Client: How does a small helical binder grip a surface where greasy side chains lie among charged ones? My target is a nidogen G2 beta-barrel domain-containing protein from Micromonosporaceae.

The target sequence is: MHVNAVSPIEWAIEMLYQSKTADDVQSALRCSARAAVQAQGVTIVQLEDGQCHYLYEDAMSPLWAGQRFPATTCVSGWAMLHDQTVAIPDIRTDERIPQAAYRPTFVRSLLMVPIRVQGSPVGAIGAYWAEPHQATAAEVDVLERLATAAGQALTGISVDRPGLGSGLADGAMAG

My starting minibinder is: MSLFEFFKEFEEVFEAFRKVMFKLYEEFKEYSDGGSDEAKKLYHKMYDFHNEFLNSIREELYKEYKKKQ

Co-folded model of the target and the binder:
Amino acid sequence: MHVNAVSPIEWAIEMLYQSKTADDVQSALRCSARAAVQAQGVTIVQLEDGQCHYLYEDAMSPLWAGQRFPATTCVSGWAMLHDQTVAIPDIRTDERIPQAAYRPTFVRSLLMVPIRVQGSPVGAIGAYWAEPHQATAAEVDVLERLATAAGQALTGISVDRPGLGSGLADGAMAG
Amino acid sequence: MSLFEFFKEFEEVFEAFRKVMFKLYEEFKEYSDGGSDEAKKLYHKMYDFHNEFLNSIREELYKEYKKKQ
Repeated sequence: MHVNAVSPIEWAIEMLYQSKTADDVQSALRCSARAAVQAQGVTIVQLEDGQCHYLYEDAMSPLWAGQRFPATTCVSGWAMLHDQTVAIPDIRTDERIPQAAYRPTFVRSLLMVPIRVQGSPVGAIGAYWAEPHQATAAEVDVLERLATAAGQALTGISVDRPGLGSGLADGAMAG
Repeated sequence: MSLFEFFKEFEEVFEAFRKVMFKLYEEFKEYSDGGSDEAKKLYHKMYDFHNEFLNSIREELYKEYKKKQ
């Protein structure tokens, strides 16, 4: 049976396995994450010196690409600092949301998944919907699989060519 | 041949198309921020159609890539 539901995750996972640079990893995630969970936006975030650096986005209208925020003030930072996936079905009812930063955007719900290199969060993938939305187990699983593959690709790259995860290799996040 | 190399020419086209979509969103930001509910719905529909189109192309390209491996 030929089904339109062939998961885009398969080609994305293969791209991640073939990645040779951090830019390759970002490209694979940018091309795949939004489609994988049918979101209206995605961000790729890097944890840098206690800051969330919003490296890239693919979204129906602008979010925060290029900007940096203290990790203690953003949901991506919360997810990375607590080392856990965050699902927020309605941003208007969650105290972790910096409402002023979200109010001008389309965002009503989100799923935030840490990217881990050697067990340590170094980044995050954010998925965003324009409506209240309870992320399903399948959506969480798919985005977590992308994050795991990305972390594995970055681990190989970090040994040979420092990149997204190099700042965490020395354990400087003790605090 | 890597999947990145296979996608290269199409990725440039996809990126160019994405840039046009972002510029259109910027040009019509006032419609989405202060426009009617109908304008906002059209904006969302156009974006969803664009996303579905790109995804279908990527799936077809991946199938062709696998055949050539």

Consultant: It has to cover nonpolar groups, such as target W11, M15 and M60, while leaving partners for polar ones, such as target R30 and R34. Your binder approaches this with two helices. Nothing here is measured: the structures and all effects on binding come from a model. Each trial makes replacements in the working design, the best binder so far, and is compared with it.

Client: Binder Y43 hydrogen-bonds to the backbone of target M60, H44 rests against M60, and E59 touches target P8 and hydrogen-bonds to W11. Would Y43->F, H44->D and E59->N hurt binding?

Consultant: Yes, they are predicted to hurt, and no reliable pose emerges. Losing the tyrosine hydroxyl and putting a charge beside methionine are plausible costs, but neither is tested alone.

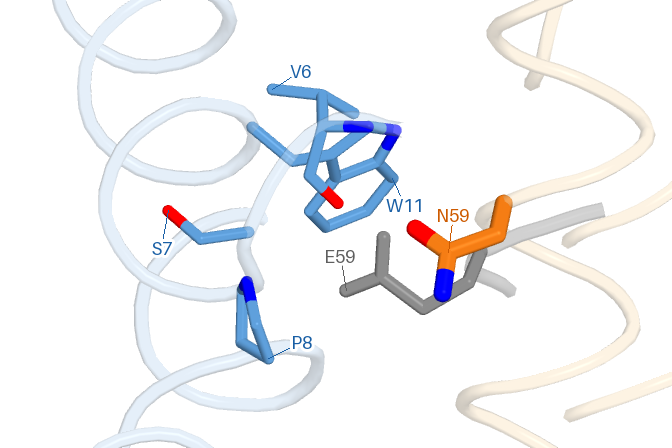
Binder E59->N near target V6, P8 and W11, with the old side chain gray, the new one orange and target residues blue. Here and below, any dashes link polar atoms that lie close in one sampled model; some don't hold up in repeat predictions, and the text doesn't count them.

Client: Binder E15 forms a salt bridge with target R30, and N51 hydrogen-bonds to target R34. Your verdict on E15->D with N51->D: tighter, looser or the same?

Consultant: Looser, by prediction, with the binder's placement uncertain. Acids near arginines sound attractive, but charge may not be enough without suitable reach and geometry.

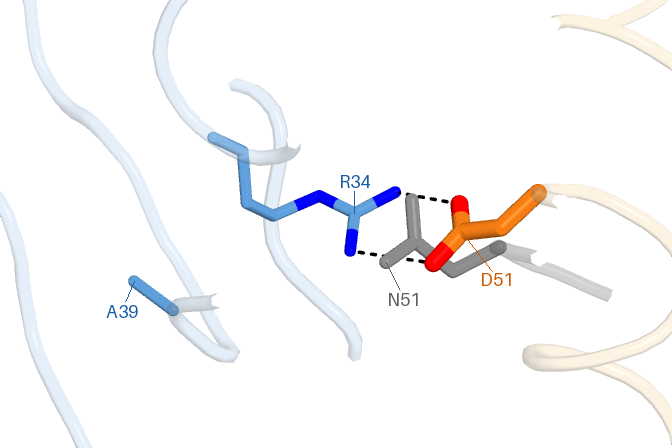
Binder N51->D with target R34 and A39.

Client: Take N51->M with Y65->H. Binder N51 has that bond to target R34, and Y65 has one to target Q18. Is binding increased, decreased or unchanged?

Consultant: Decreased, the model says, and it finds no dependable pose. Methionine is a poor hydrogen-bond partner and histidine is shorter than tyrosine, so either bond could suffer.

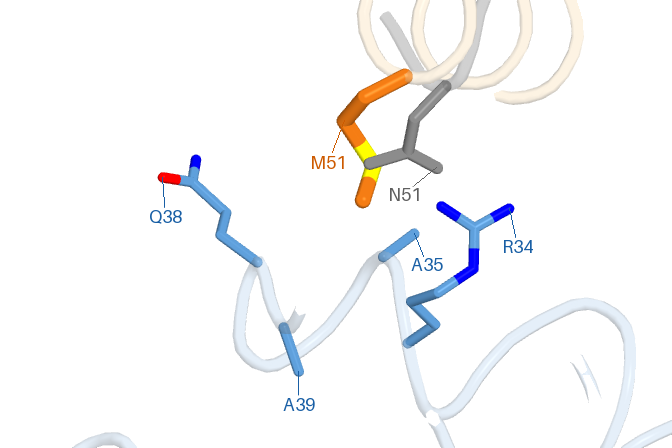
Binder N51->M, overlaid on the earlier pose, with target R34, A35 and Q38.

Client: Binder L3 nestles against target W11, E14 and M15, while K66 has no lasting contact. Should I expect L3->I with K66->F to leave binding intact?

Consultant: Yes, predicted binding is about the same, so neither is adopted. I3 lies against target M15 and Q18 and keeps its backbone bond to Q18, while F66 stays out of contact. One aliphatic side chain seems able to stand in for another here.

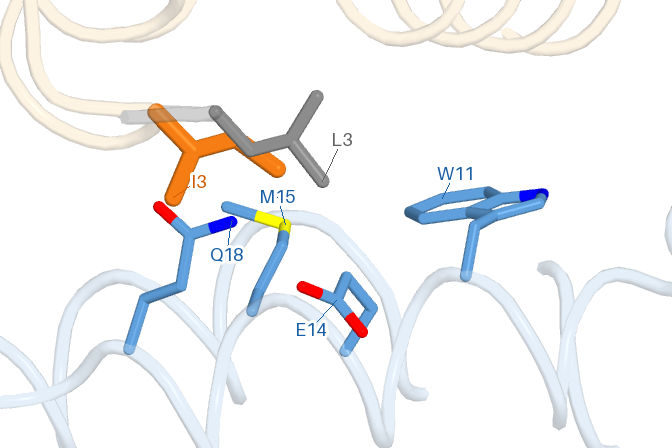
Binder L3->I with target W11, E14, M15 and Q18.

Client: Binder R18 sits near the like charge of target R30, and N55 touches target A35. Would R18->Q with N55->Y hurt?

Consultant: Yes, weaker binding is expected, with no settled pose. Removing repulsion should be useful, but the bulky tyrosine may fit poorly, or the arginine may contribute something unseen.

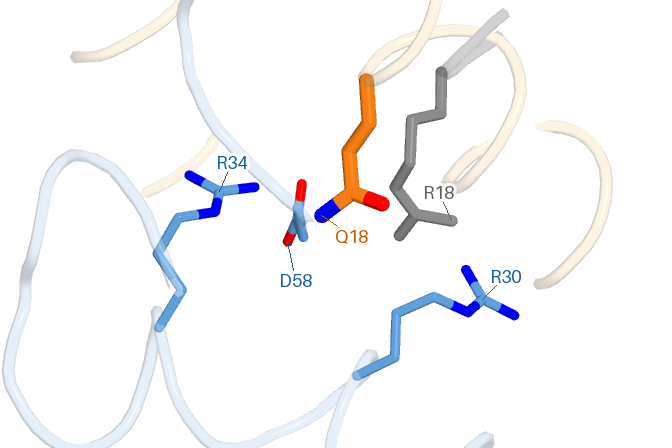
Binder R18->Q, overlaid on the earlier pose, with target R30, R34 and D58.

Client: Binder F22 has no regular partner, and Y62 lies on target E10, W11 and E14. What is the verdict on F22->L with Y62->I?

Consultant: About the same predicted affinity, so the working design stands. L22 grazes target A59, and I62 meets target V6 and W11. Binder Y65 loses its bond to target Q18, while binder R18 and Y25 reach target D58 and P62. Gains and losses may cancel.

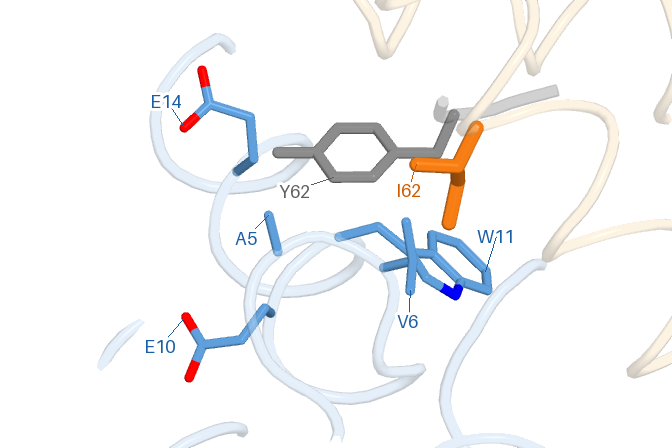
Binder Y62->I with target V6, E10, W11 and E14.

Client: How would you classify Y62->P alone, at that same position over target W11?

Consultant: Predicted binding is decreased, and the pose is unreliable. Since isoleucine is tolerated in the previous pair, I suspect the backbone more than the missing ring: proline lacks the amide hydrogen that a helix needs.

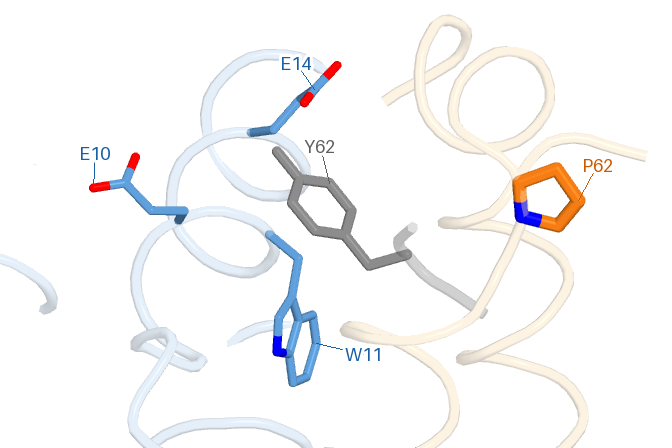
Binder Y62->P, overlaid on the earlier pose, with target E10, W11 and E14.

Client: Binder E11 pairs with target R30, Y25 brushes target M60 and S61, and Y65 bonds to target Q18. Should E11->R, Y25->E and Y65->E change binding?

Consultant: They should change it for the worse, and the model cannot place the binder convincingly. Turning a salt bridge into a meeting of positive charges is a likely cost, though losing the rings could matter too.

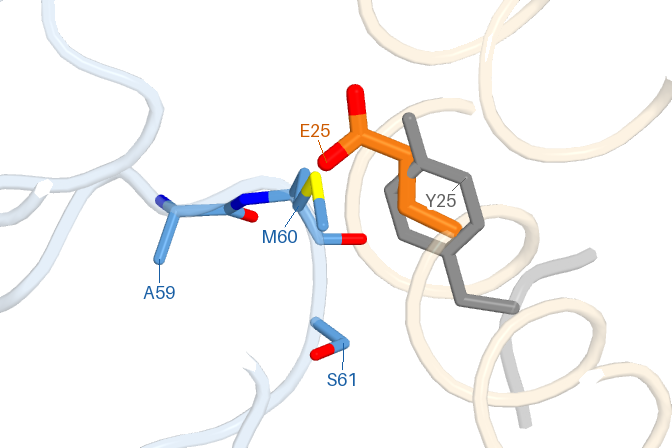
Binder Y25->E, overlaid on the earlier pose, with target A59, M60 and S61.

Client: Would L3->Y with E15->M hurt? Binder L3 covers target W11, E14 and M15, and E15 pairs with target R30.

Consultant: Yes, they are predicted to hurt, leaving no trustworthy pose. Tyrosine may crowd a spot that accepts leucine or isoleucine, and methionine cannot form a salt bridge.

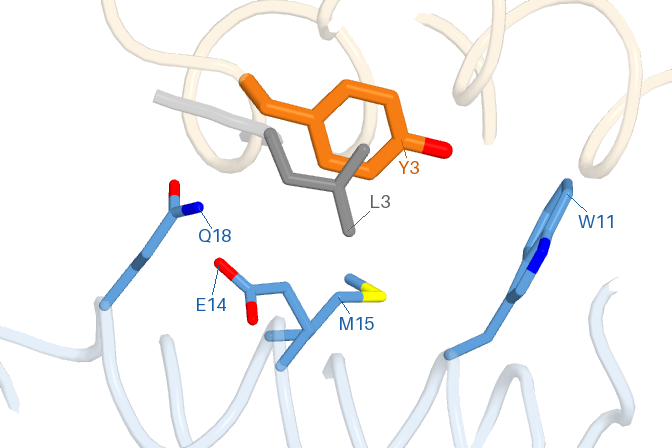
Binder L3->Y with target W11, E14, M15 and Q18.

Client: Binder N55 leans on target A35. Is N55->E tighter, looser or the same?

Consultant: Much tighter in the prediction, and it becomes the working design. E55 only skims target P8 and A35, which hardly explains the gain. The pose shifts, however: binder F7 reaches target A28 and C31, and binder F10 meets target W11, while the hydrogen bonds from binder L3 and Y65 to target Q18 go. Better seating of the first helix may be the benefit.

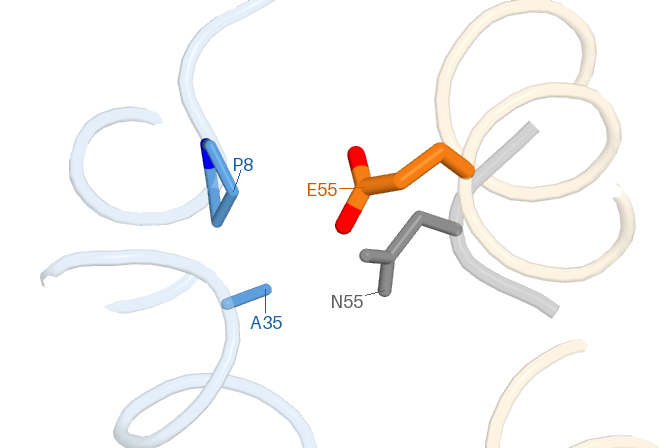
Binder N55->E with target P8 and A35.

Client: Binder F4 now touches target M15 and D24. Y47 lies across target R34, A59 and M60, hydrogen-bonding to R34 and the M60 backbone, and H50 grazes R34. Classify F4->N, Y47->E and H50->L.

Consultant: Greatly decreased predicted binding, without a credible pose. Exchanging rings for smaller polar groups probably strips away nonpolar cover, although the blame cannot be divided.

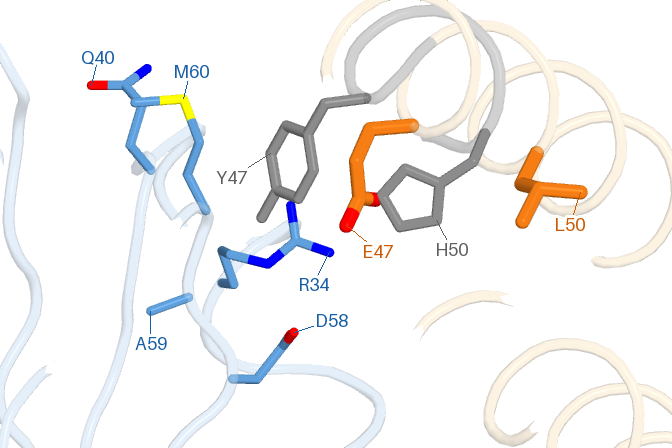
Binder Y47->E and H50->L, overlaid on the earlier pose, with target R34, A59 and M60.

Client: Binder F7 contacts target W11, M15, S27, A28 and C31, and N51 bonds to target R34. Should I expect F7->L with N51->T to change binding?

Consultant: Yes, for the better by prediction, and both carry forward. L7 touches only target W11 and M15. T51 keeps the R34 bond and also presses against R34 and A35, while binder D48 bonds to target Q40. Threonine's hydroxyl and methyl may suit that mixed patch, but the credit belongs to the pair.

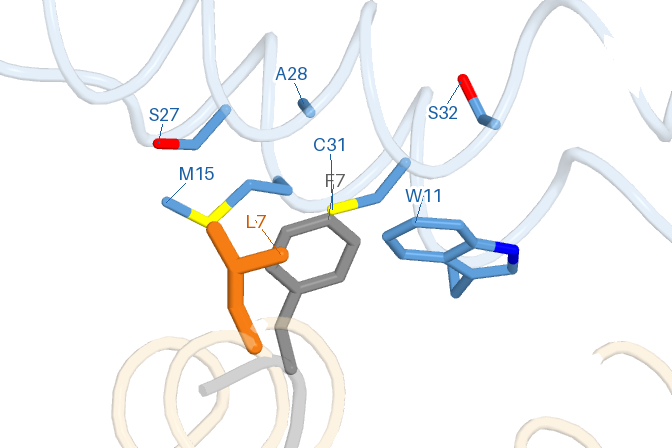
Binder F7->L with target W11, M15, S27, A28 and C31.

Client: Binder F4 currently rests on target M15 and Q18, and E59 just reaches target H2. Would F4->I with E59->Q hurt?

Consultant: No, they should actually help, and both join the working design. I4 touches target Q18, and Q59 brushes target A5 and V6. Binder L7 trades target W11 for S27, A28 and C31. The new residues make such modest contacts that any explanation, including resettling of the helix, is tentative.

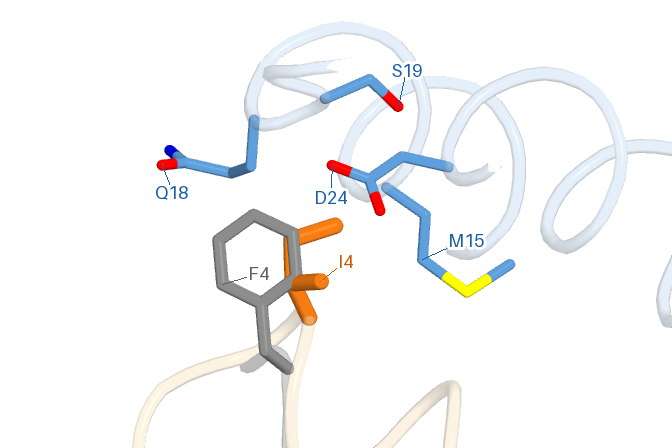
Binder F4->I with target M15, Q18, S19 and D24.

Client: Binder K8 forms salt bridges with target D23 and D24, Y47 still spans target R34, A59 and M60, and Y62 touches target V6 and W11. Your verdict on K8->Y, Y47->L and Y62->N?

Consultant: Far looser, the model predicts, with no clear pose. Charge pairing and aromatic cover go together, so any of these could be responsible.

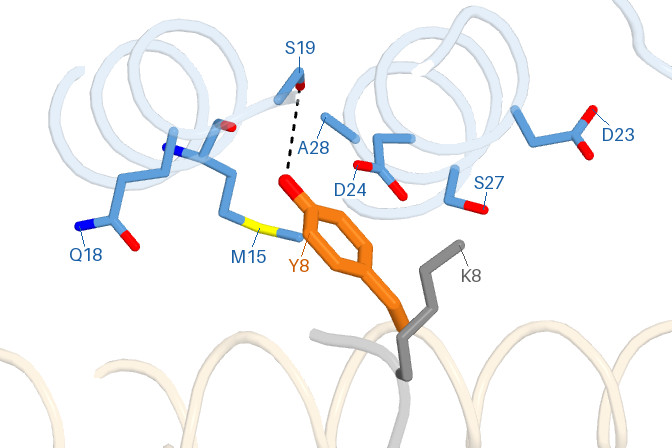
Binder K8->Y with target D23, D24 and S27.

Client: Binder E15 now lightly contacts target Y56, and Y47 bonds to target R34 and the M60 backbone. How do you classify E15->D with Y47->F?

Consultant: Computed binding is decreased. D15 has no consistent partner. F47 still covers target R34, A59 and M60 but cannot hydrogen-bond, and binder L7 slips off target S27 and A28. The loss may come from dropping these contacts together.

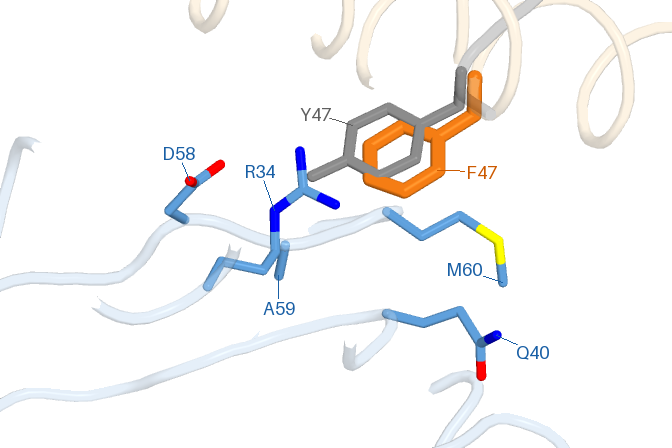
Binder Y47->F with target R34, A59 and M60.

Client: Binder L7 sits against target M15, S27, A28 and C31, with E15 near target Y56. Would L7->N with E15->D leave binding intact?

Consultant: Largely intact, by prediction, so the working design is unchanged. N7 hydrogen-bonds to target W11 and S27, and D15 pairs with target R30, but binder K8 loses its salt bridges. The new polar contacts may just offset that.

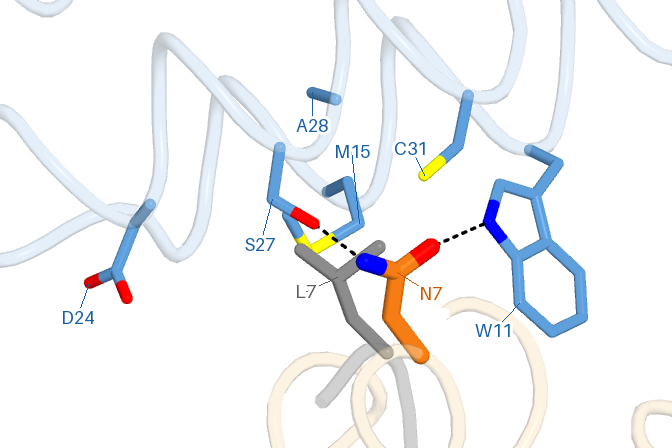
Binder L7->N with target W11, M15, S27 and C31.

Client: Would L7->N, F22->Y and Y47->F hurt? Binder L7 and Y47 have the contacts just described, and F22 skims target P62.

Consultant: No, they are predicted to help, and all are kept. N7 again bonds to target W11 and S27, binder K8 again loses its salt bridges, and F47 retains its packing. Y22 lies along target E57, S61 and P62, hydrogen-bonding to E57 and the S61 backbone. That new hydroxyl is an appealing explanation, though it is not isolated. Evidently the hydroxyl at binder position 47 is dispensable in this combination.

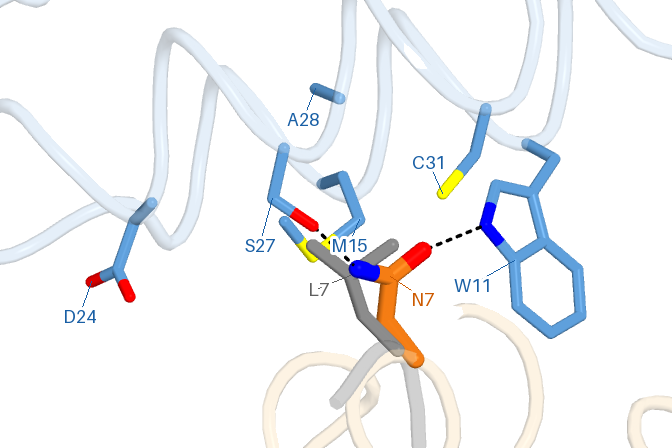
Binder L7->N with target W11, M15, D24 and S27.

Client: Binder S2 makes glancing contact with target Q18, F6 with target W11, and E55 with target P8 and A35. Tighter, looser or the same for S2->Q, F6->L and E55->D?

Consultant: Looser is the prediction, so none is kept. Q2 still grazes target Q18, L6 loses touch, and D55 brushes only target P8. Such small changes explain little, though aspartate's weaker helix preference could contribute.

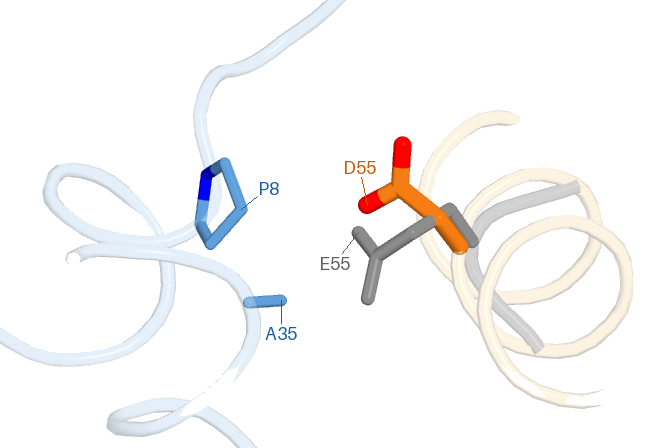
Binder E55->D with target P8 and A35.

Client: Which design comes out best overall?

Consultant: The one carrying F4->I, F7->N, F22->Y, Y47->F, N51->T, N55->E and E59->Q. It has a confidently modelled interface and far better predicted binding than the start.

Its sequence is: MSLIEFNKEFEEVFEAFRKVMYKLYEEFKEYSDGGSDEAKKLYHKMFDFHTEFLESIRQELYKEYKKKQ

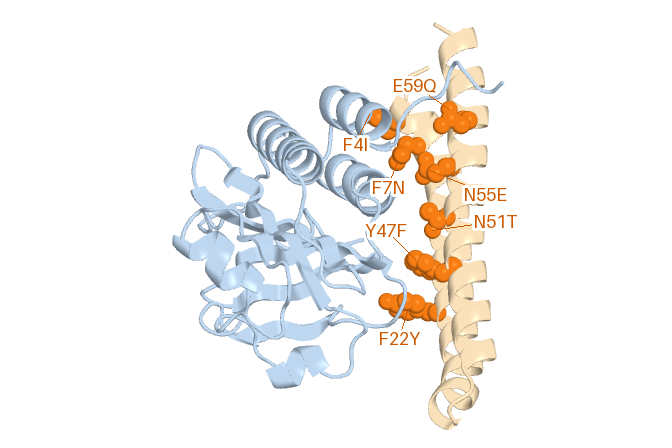
The final complex, with the target pale blue, the binder pale orange and side chains that differ from the start as orange spheres.

Client: So what does this target want from a binder?

Consultant: The predictions favor nonpolar cover edged with hydrogen bonds. Around target W11 and M15, that means aliphatic binder residues at 3 and 4, with F10 and Y62 against the tryptophan. Position 7 accepts a hydrophobe or an asparagine that bonds to target W11 and S27. Binder F14 and R58 also line the interface, though neither is varied.

Along the target's 56 to 62 stretch, the favored design places binder E15 and R18 against Y56, a hydrogen-bonding tyrosine at 22, and Y25, Y43 and H44 farther along. It keeps an aromatic ring at binder 47 and threonine at 51 beside target R34, and an acid at binder 11 for target R30. Glutamate at binder 55 is the only gain traced to a single replacement, despite its slight contact.

The predictions argue against proline at binder 62. Less certainly, because these come in combinations, they discourage a positive charge at 11, a large ring at 3 and removal of the ring at 47.